Designing a minibinder against a lipocalin-like protein from Larkinella

The chemical problem at this site was a mixed surface of strands and loops, where small hydrophobic side chains sat right beside acidic and basic ones. A binder had to cover the greasy parts without leaving a charge buried and unpaired. The target was a lipocalin-like domain-containing protein from Larkinella, possibly just one domain of it, and the binder was a 65-residue miniprotein.

Target sequence: MQWKHFHRSVAGLSGLLLVSLPWACLDDHRPPTANELLLINCRSGWMPVGVYSQGDRVGDAAPACYRMIFQSNGQLIFNRQQCSSPDTATVVAEWSLTSNSLSLPYRPGNIYGPPTGGLVEELTSSSLKFSYRGGPDKITEVWACP

Starting binder: MAEVKFIGVPPEIQKKVEELLEEAKKKGETTIQFLKKLRKEFGDYGISIFPNFEKDEIYIEYVER

Predicted structure:
């Protein structure tokens, strides 16, 4: 976030147009959290494993040849160089992780991916699982760092 | 029931999926129930199944092995 620090966070009664920025976090200028480093440090990129409902696989998160790369500048890269169709165009999107809420707005491949993020349920150096709702069901999306 | 969209799927496979979809609609099956049936019928063969629960859509892509 490039927002300047809010001018003055006084007076709560009005919209505080010139002072209503209670704080601005410049993602590019702060060190990553430990969990953010886990996402970033997958050098080969995260490999899709599957999409699950109550332990049963109900679909694919992306084609198996895709790799999802989290960059420290907040960019999300979908690398397709391993795909048999040699489209080397990098798809650039955004990501953020706040507490355990993973946000992936404009995630590449809307055709292949369900939502713009979810709640992280597992994050290690080799495993990323996050959940979201698919109607009444909790859906778990699984990625692995090879 | 989610809308199903096909990407590069051979007509014979598309017809079979459409028949399963019509049966699922008649029975009032949920999108999840249908996805499990698709996985069972076509799990390891030539297609990938990408549900988008936010848009209530299913994308089926044929990938030649």

All structures and effects described here came from computation, and none from experiment.

In the starting model, the binder's second helix lay over the target's Ser53, Asp56, Arg57 and Val58, while its second strand ran alongside the target's Gly59 to Pro63. In the following loop, binder Phe53 reached target Gly134 and Ile139. Each step was made on the best design so far, called the reference, and compared with it. Mutations always refer to the binder.

Step 1. E54P replaced a loop glutamate that had no consistent contact with the target. The change was predicted to be neutral for binding, and the starting design remained the reference. Pro54 only grazed target Thr116. Proline restricts the backbone, but this peripheral spot apparently neither needed that nor suffered from it.

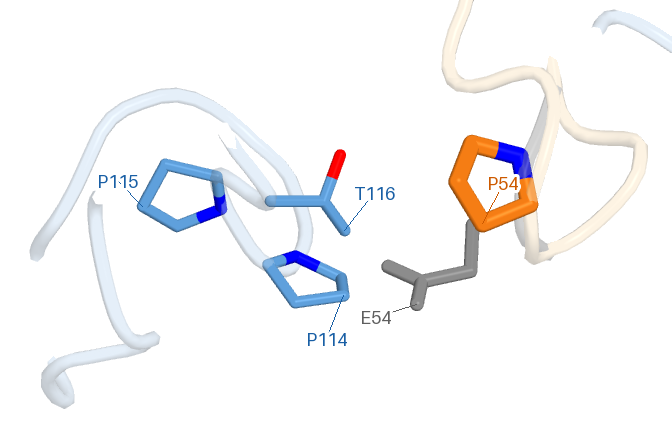
E54P near target Pro114, Pro115 and Thr116, with the old side chain in gray, the new one in orange and target residues in blue. Each close-up shows one of several predicted models, with close polar atoms joined by dashes; the text counts only contacts that most of the models share.

Step 2. S48F/I49K/E54D altered Ser48, which lightly touched target Asp60; Ile49, which hydrogen-bonded to Asp60 through its backbone; and the uninvolved Glu54. The variant's predicted affinity decreased sharply, and it was dropped. The model could no longer place the binder reliably. A bulky ring and a new charge might have disturbed the strand lying against the target, but no single mutation could be blamed.

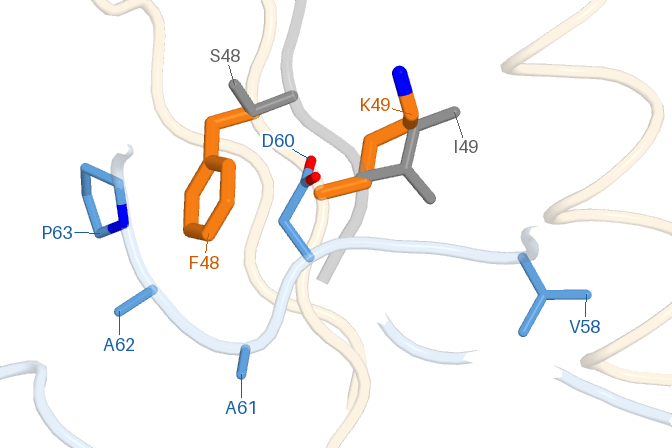
I49K and S48F beside target Val58 and the Asp60 to Pro63 segment.

Step 3. I7F enlarged a residue on the binder's first strand that just brushed target Ile111. In the prediction it seemed not to matter for binding, so the reference stood. Phe7 rested against target Tyr112, but a new contact did not translate into a better design.

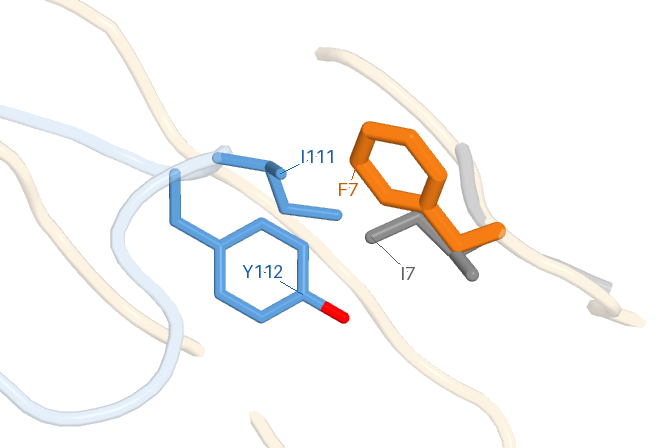
I7F with target Ile111 and Tyr112.

Step 4. L35K put a charge on the second helix, where Leu35 had leaned against target Val58. The change was predicted to hurt binding badly and was discarded. No trustworthy complex emerged. Valine offers an ammonium group nothing to pair with, so the likely cost was stripping water from a charge while giving up a hydrophobic contact.

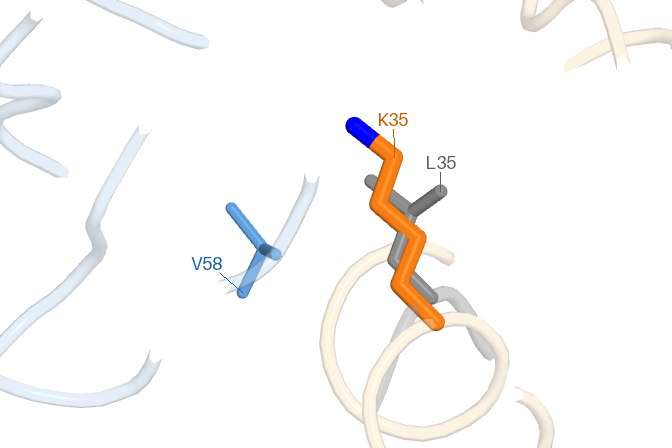
L35K facing target Val58.

Step 5. F50L trimmed a second-strand residue that touched target Asp60, Ala62, Pro63 and Tyr112. Predicted affinity increased, and this variant became the reference. Leu50 kept those partners, while binder Ser48 and Val63 settled against target Pro63 and binder Ile32 lost touch with target Ser53. Leucine is still hydrophobic but smaller than phenylalanine, and it may have let the strand sit more snugly against this loop.

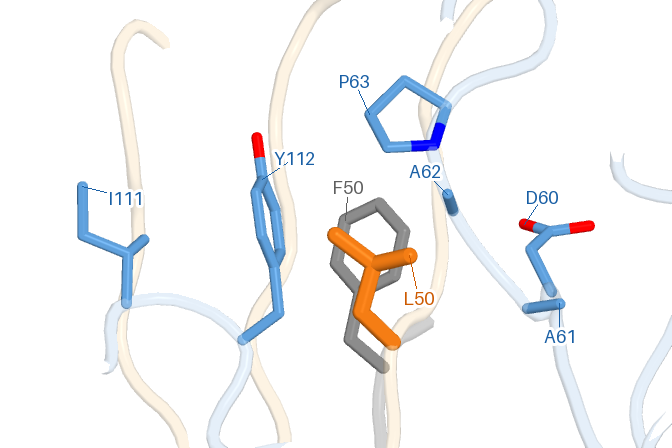
F50L among target Asp60, Ala62, Pro63, Ile111 and Tyr112.

Step 6. I32A shortened a helix residue that, in the new reference, contacted target Val58. In the model it seemed to hurt binding severely, and Ile32 was retained. Ala32 hardly reached Val58. A lone methyl group probably left a gap in the hydrophobic cover that isoleucine had provided.

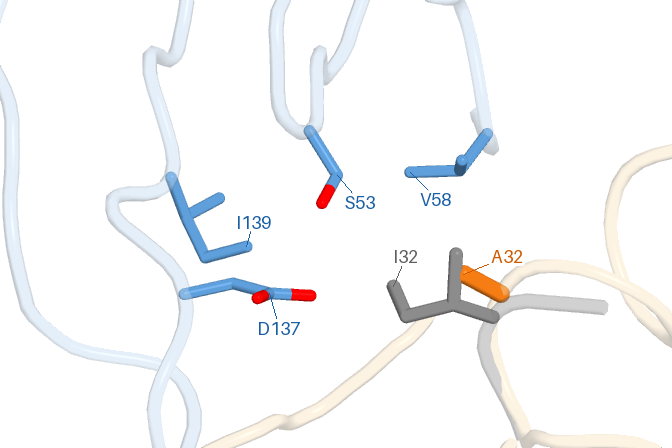
I32A with target Ser53, Val58, Asp137 and Ile139.

Step 7. L35R swapped the leucine against target Val58 for arginine. The change was predicted to weaken binding greatly, so it was not kept. As with lysine, there was no dependable binding arrangement. Both side chains have long aliphatic stems, which suggested that a stem could not make up for a charged tip here.

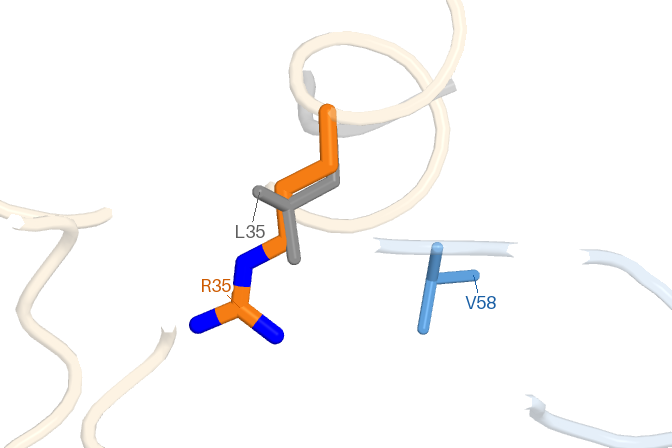
L35R facing target Val58.

Step 8. S48F, on its own this time, replaced the serine now resting on target Pro63. The variant's computed affinity decreased, plainly though not drastically, and the reference was unchanged. Phe48 spread across target Asp60, Pro63 and Ala64. The wider contact did not explain the loss, although a large ring may have crowded the loop or hindered the solvation of Asp60.

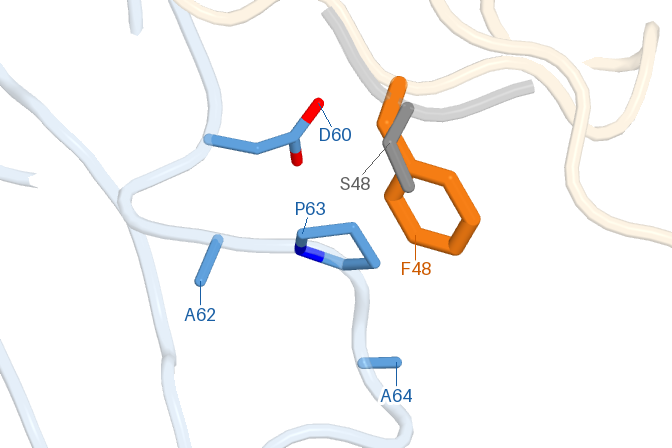
S48F against target Asp60, Ala62, Pro63 and Ala64.

Step 9. S48I/P51F/N52D changed strand residues that touched target Pro63, Gly59 and Gly113, respectively. Together they seemed very damaging to predicted binding and were set aside. The binder's position became uncertain. Replacing a compact proline with a large ring beside the target backbone was one plausible cause, but the other mutations could not be cleared.

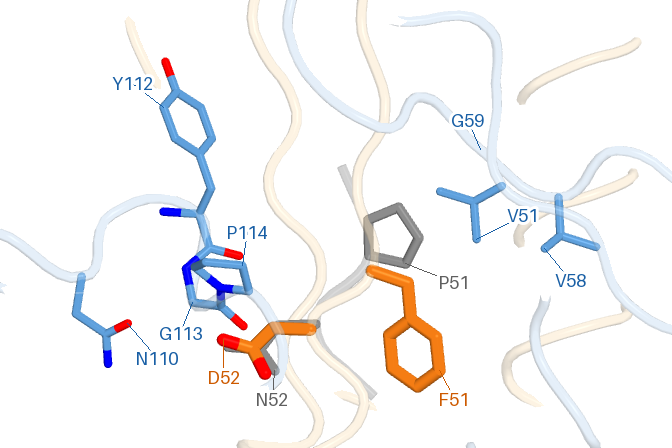
P51F and N52D, with the variant laid onto the earlier design's pose, near target Val51, Val58, Gly59, Tyr112 and Gly113.

Step 10. S48W/L50S/N52S replaced Ser48 at target Pro63, Leu50 at target Asp60, Ala62, Pro63 and Tyr112, and Asn52 at target Gly113. The combination was predicted to hurt binding heavily and went no further. It gave no credible docked structure. Losing the hydrophobic side chain at 50 and adding bulk at 48 were both reasonable suspects, and this step could not separate them.

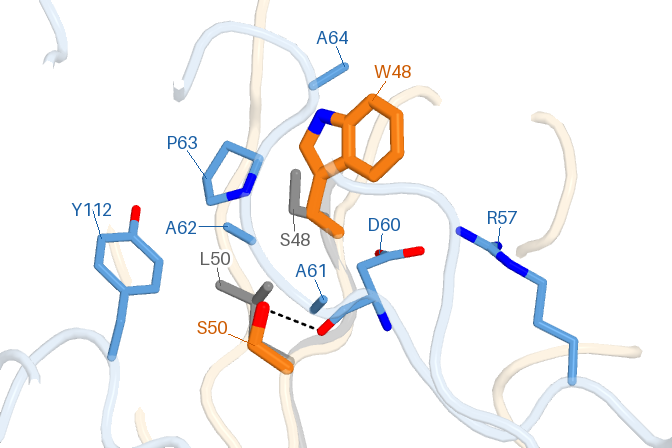
L50S and S48W around target Asp60, Ala62, Pro63, Ala64 and Tyr112.

Step 11. E54L changed the loop glutamate, which in this reference lay against target Pro115. Predicted affinity was maintained, and the reference stayed. Leu54 met target Thr116 instead, and binder Val63 picked up target Cys83. With glutamate, proline and leucine all faring similarly, position 54 looked permissive.

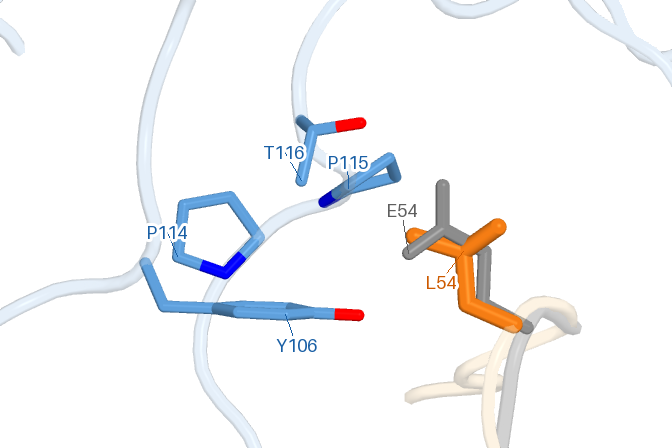
E54L near target Tyr106, Pro114, Pro115 and Thr116.

Step 12. I47F replaced a strand residue in marginal contact with target Asp60. It seemed to make no real difference to computed binding and was not adopted. Phe47 was just as marginal. Elsewhere, binder Ile32 regained target Ser53, binder Val63 touched target Cys83, and binder Glu64 made a backbone hydrogen bond with target Ser84, all without evident benefit.

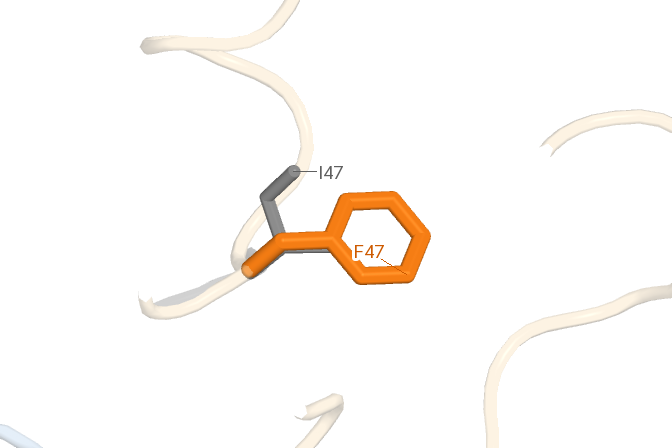
I47F, with no target residue close enough to be drawn.

Step 13. L35I/I49V/E61D made conservative swaps at Leu35, which contacted target Val58; Ile49, which was backbone-bonded to target Asp60; and Glu61, which skimmed target Pro63. The change was predicted to be very harmful to binding and was rejected. The model found no convincing placement. Beta-branched isoleucine suits a helix less well than leucine, and the other side chains both became shorter, so small defects may have added up.

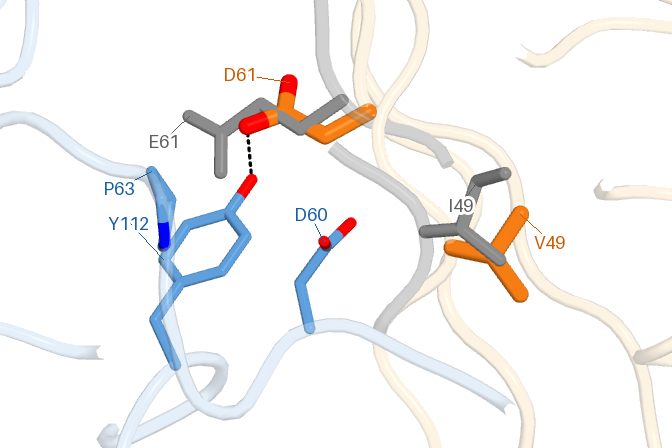
I49V and E61D with target Asp60, Pro63 and Tyr112.

Step 14. I49L reshaped the side chain of the residue whose backbone bonded to target Asp60. The variant's modelled affinity was maintained, leaving the reference in place. Leu49 preserved those hydrogen bonds, while nearby contacts shuffled, including the loss of binder Pro51's contact with target Gly59. Bonds made by the main chain could presumably survive a swap between similarly sized hydrophobic residues.

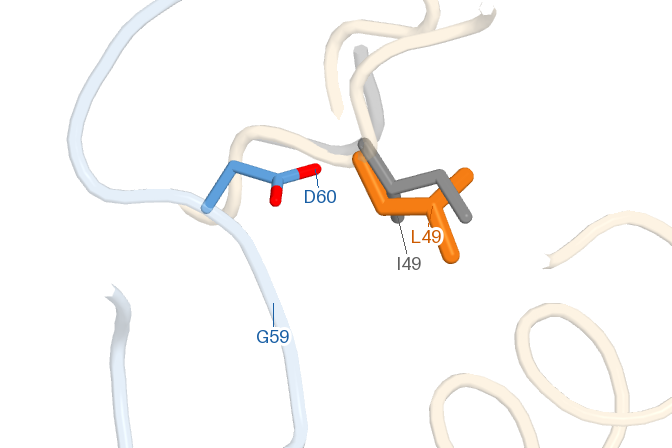
I49L beside target Gly59 and Asp60.

Step 15. K36R/P51F/F53W enlarged Lys36, which touched target Val58 and formed a salt bridge with target Asp56; Pro51, at target Gly59; and Phe53, at target Gly134 and Ile139. The set seemed to hurt predicted binding a great deal and was not carried forward. No reliable complex was obtained. Overcrowding was a plausible reason. P51F had also appeared in step 9, which made it suspect, but it was never tested alone.

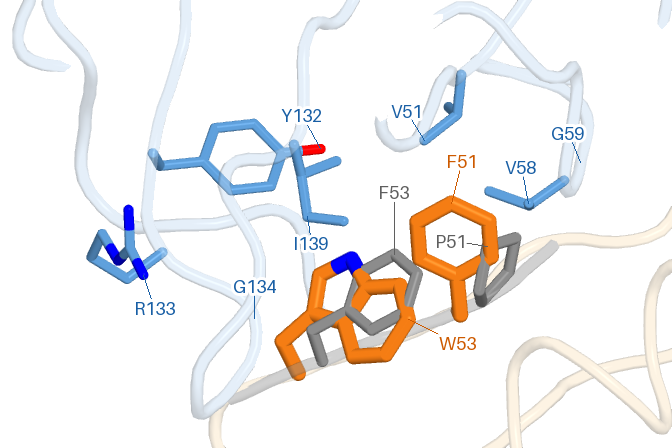
F53W and P51F, with the variant laid onto the earlier design's pose, near target Val51, Val58, Gly59, Tyr132, Gly134 and Ile139.

Step 16. L35M exchanged the leucine on target Val58 for methionine. The change was computed to be neutral for binding, and Leu35 stayed. Met35 still covered Val58, with small shifts around it. Set beside lysine and arginine, this suggested that the position could accept a flexible side chain provided it was nonpolar.

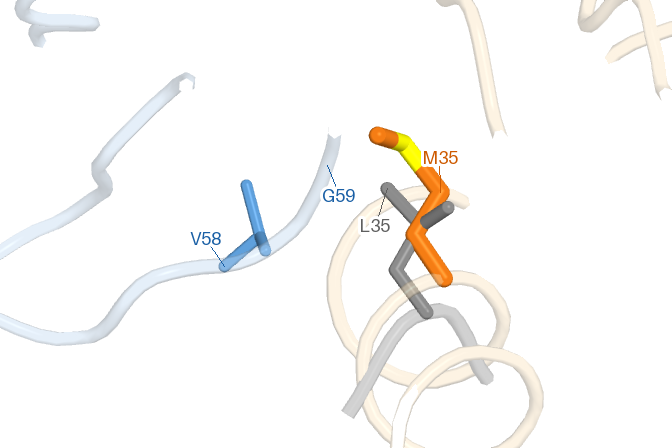
L35M with target Val58 and Gly59.

Step 17. R39H/F42E/S48V replaced Arg39, which lay against the like-charged target Arg57; Phe42, which had no lasting target contact; and Ser48, on target Pro63. The variant's predicted affinity increased, making it the new reference. His39 hydrogen-bonded to Arg57 and Val48 touched both Asp60 and Pro63, although Glu42 sat near the like-charged Asp60, and binder Leu50 and Val63 slipped off Pro63. Relieving the arginine repulsion and adding a compact hydrophobic group could each have helped, but the credit belonged to the set.

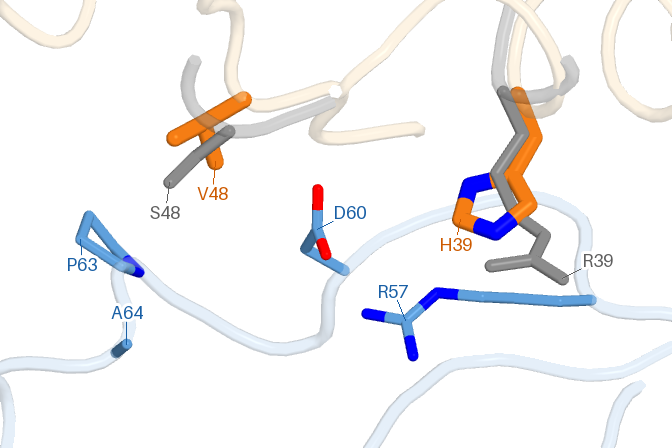
S48V and R39H with target Arg57, Asp60, Pro63 and Ala64.

Step 18. H39D replaced the histidine that touched and hydrogen-bonded to target Arg57. In the prediction it seemed to help binding, and it became the reference. Asp39 formed a salt bridge with Arg57, binder Glu42 now did the same, and binder Ile49 came against target Gly59. Position 39 had gone from positive to mostly neutral to negative, and charge complementarity with Arg57 was the likely reason for this gain.

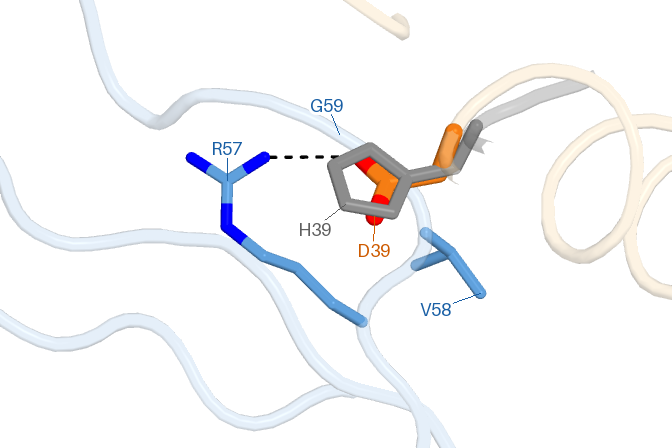
H39D with target Arg57, Val58 and Gly59.

The step 18 design was the best overall. It carried R39D/F42E/S48V/F50L relative to the start, had a confidently modelled interface, and was predicted to bind far better than the starting design.

Final binder: MAEVKFIGVPPEIQKKVEELLEEAKKKGETTIQFLKKLDKEEGDYGIVILPNFEKDEIYIEYVER

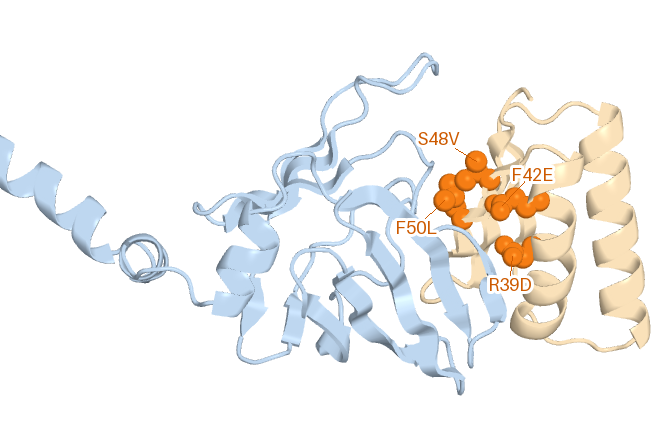
The whole final complex, with the target in pale blue, the binder in pale orange and the side chains that differ from the start as orange spheres.

Taken together, the predictions favored a helix that matched the target's alternating chemistry. Binder position 32 needed a substantial hydrophobic side chain such as isoleucine, which finished against target Ser53 and Asp137, and position 35 needed leucine or methionine over target Val58. Binder Lys36 paired with target Asp56, while target Arg57 was best met by an acid at 39, with Glu42 alongside.

On the strand, the predictions favored keeping the backbone hydrogen bonds from position 49 to target Asp60, with isoleucine or leucine there. Moderate hydrophobic residues, Val48 and Leu50, suited the target's Asp60 to Pro63 loop. Binder Phe53 stayed against target Gly134 and Ile139, though it was never varied alone, and the single mutations at 7, 47 and 54 made little difference.

The things to avoid, by these predictions, were a positive charge at 35, alanine at 32 and phenylalanine at 48 or 50. A basic residue facing target Arg57 and a large ring at 51 also looked unfavorable, though that evidence came partly or wholly from combined mutations.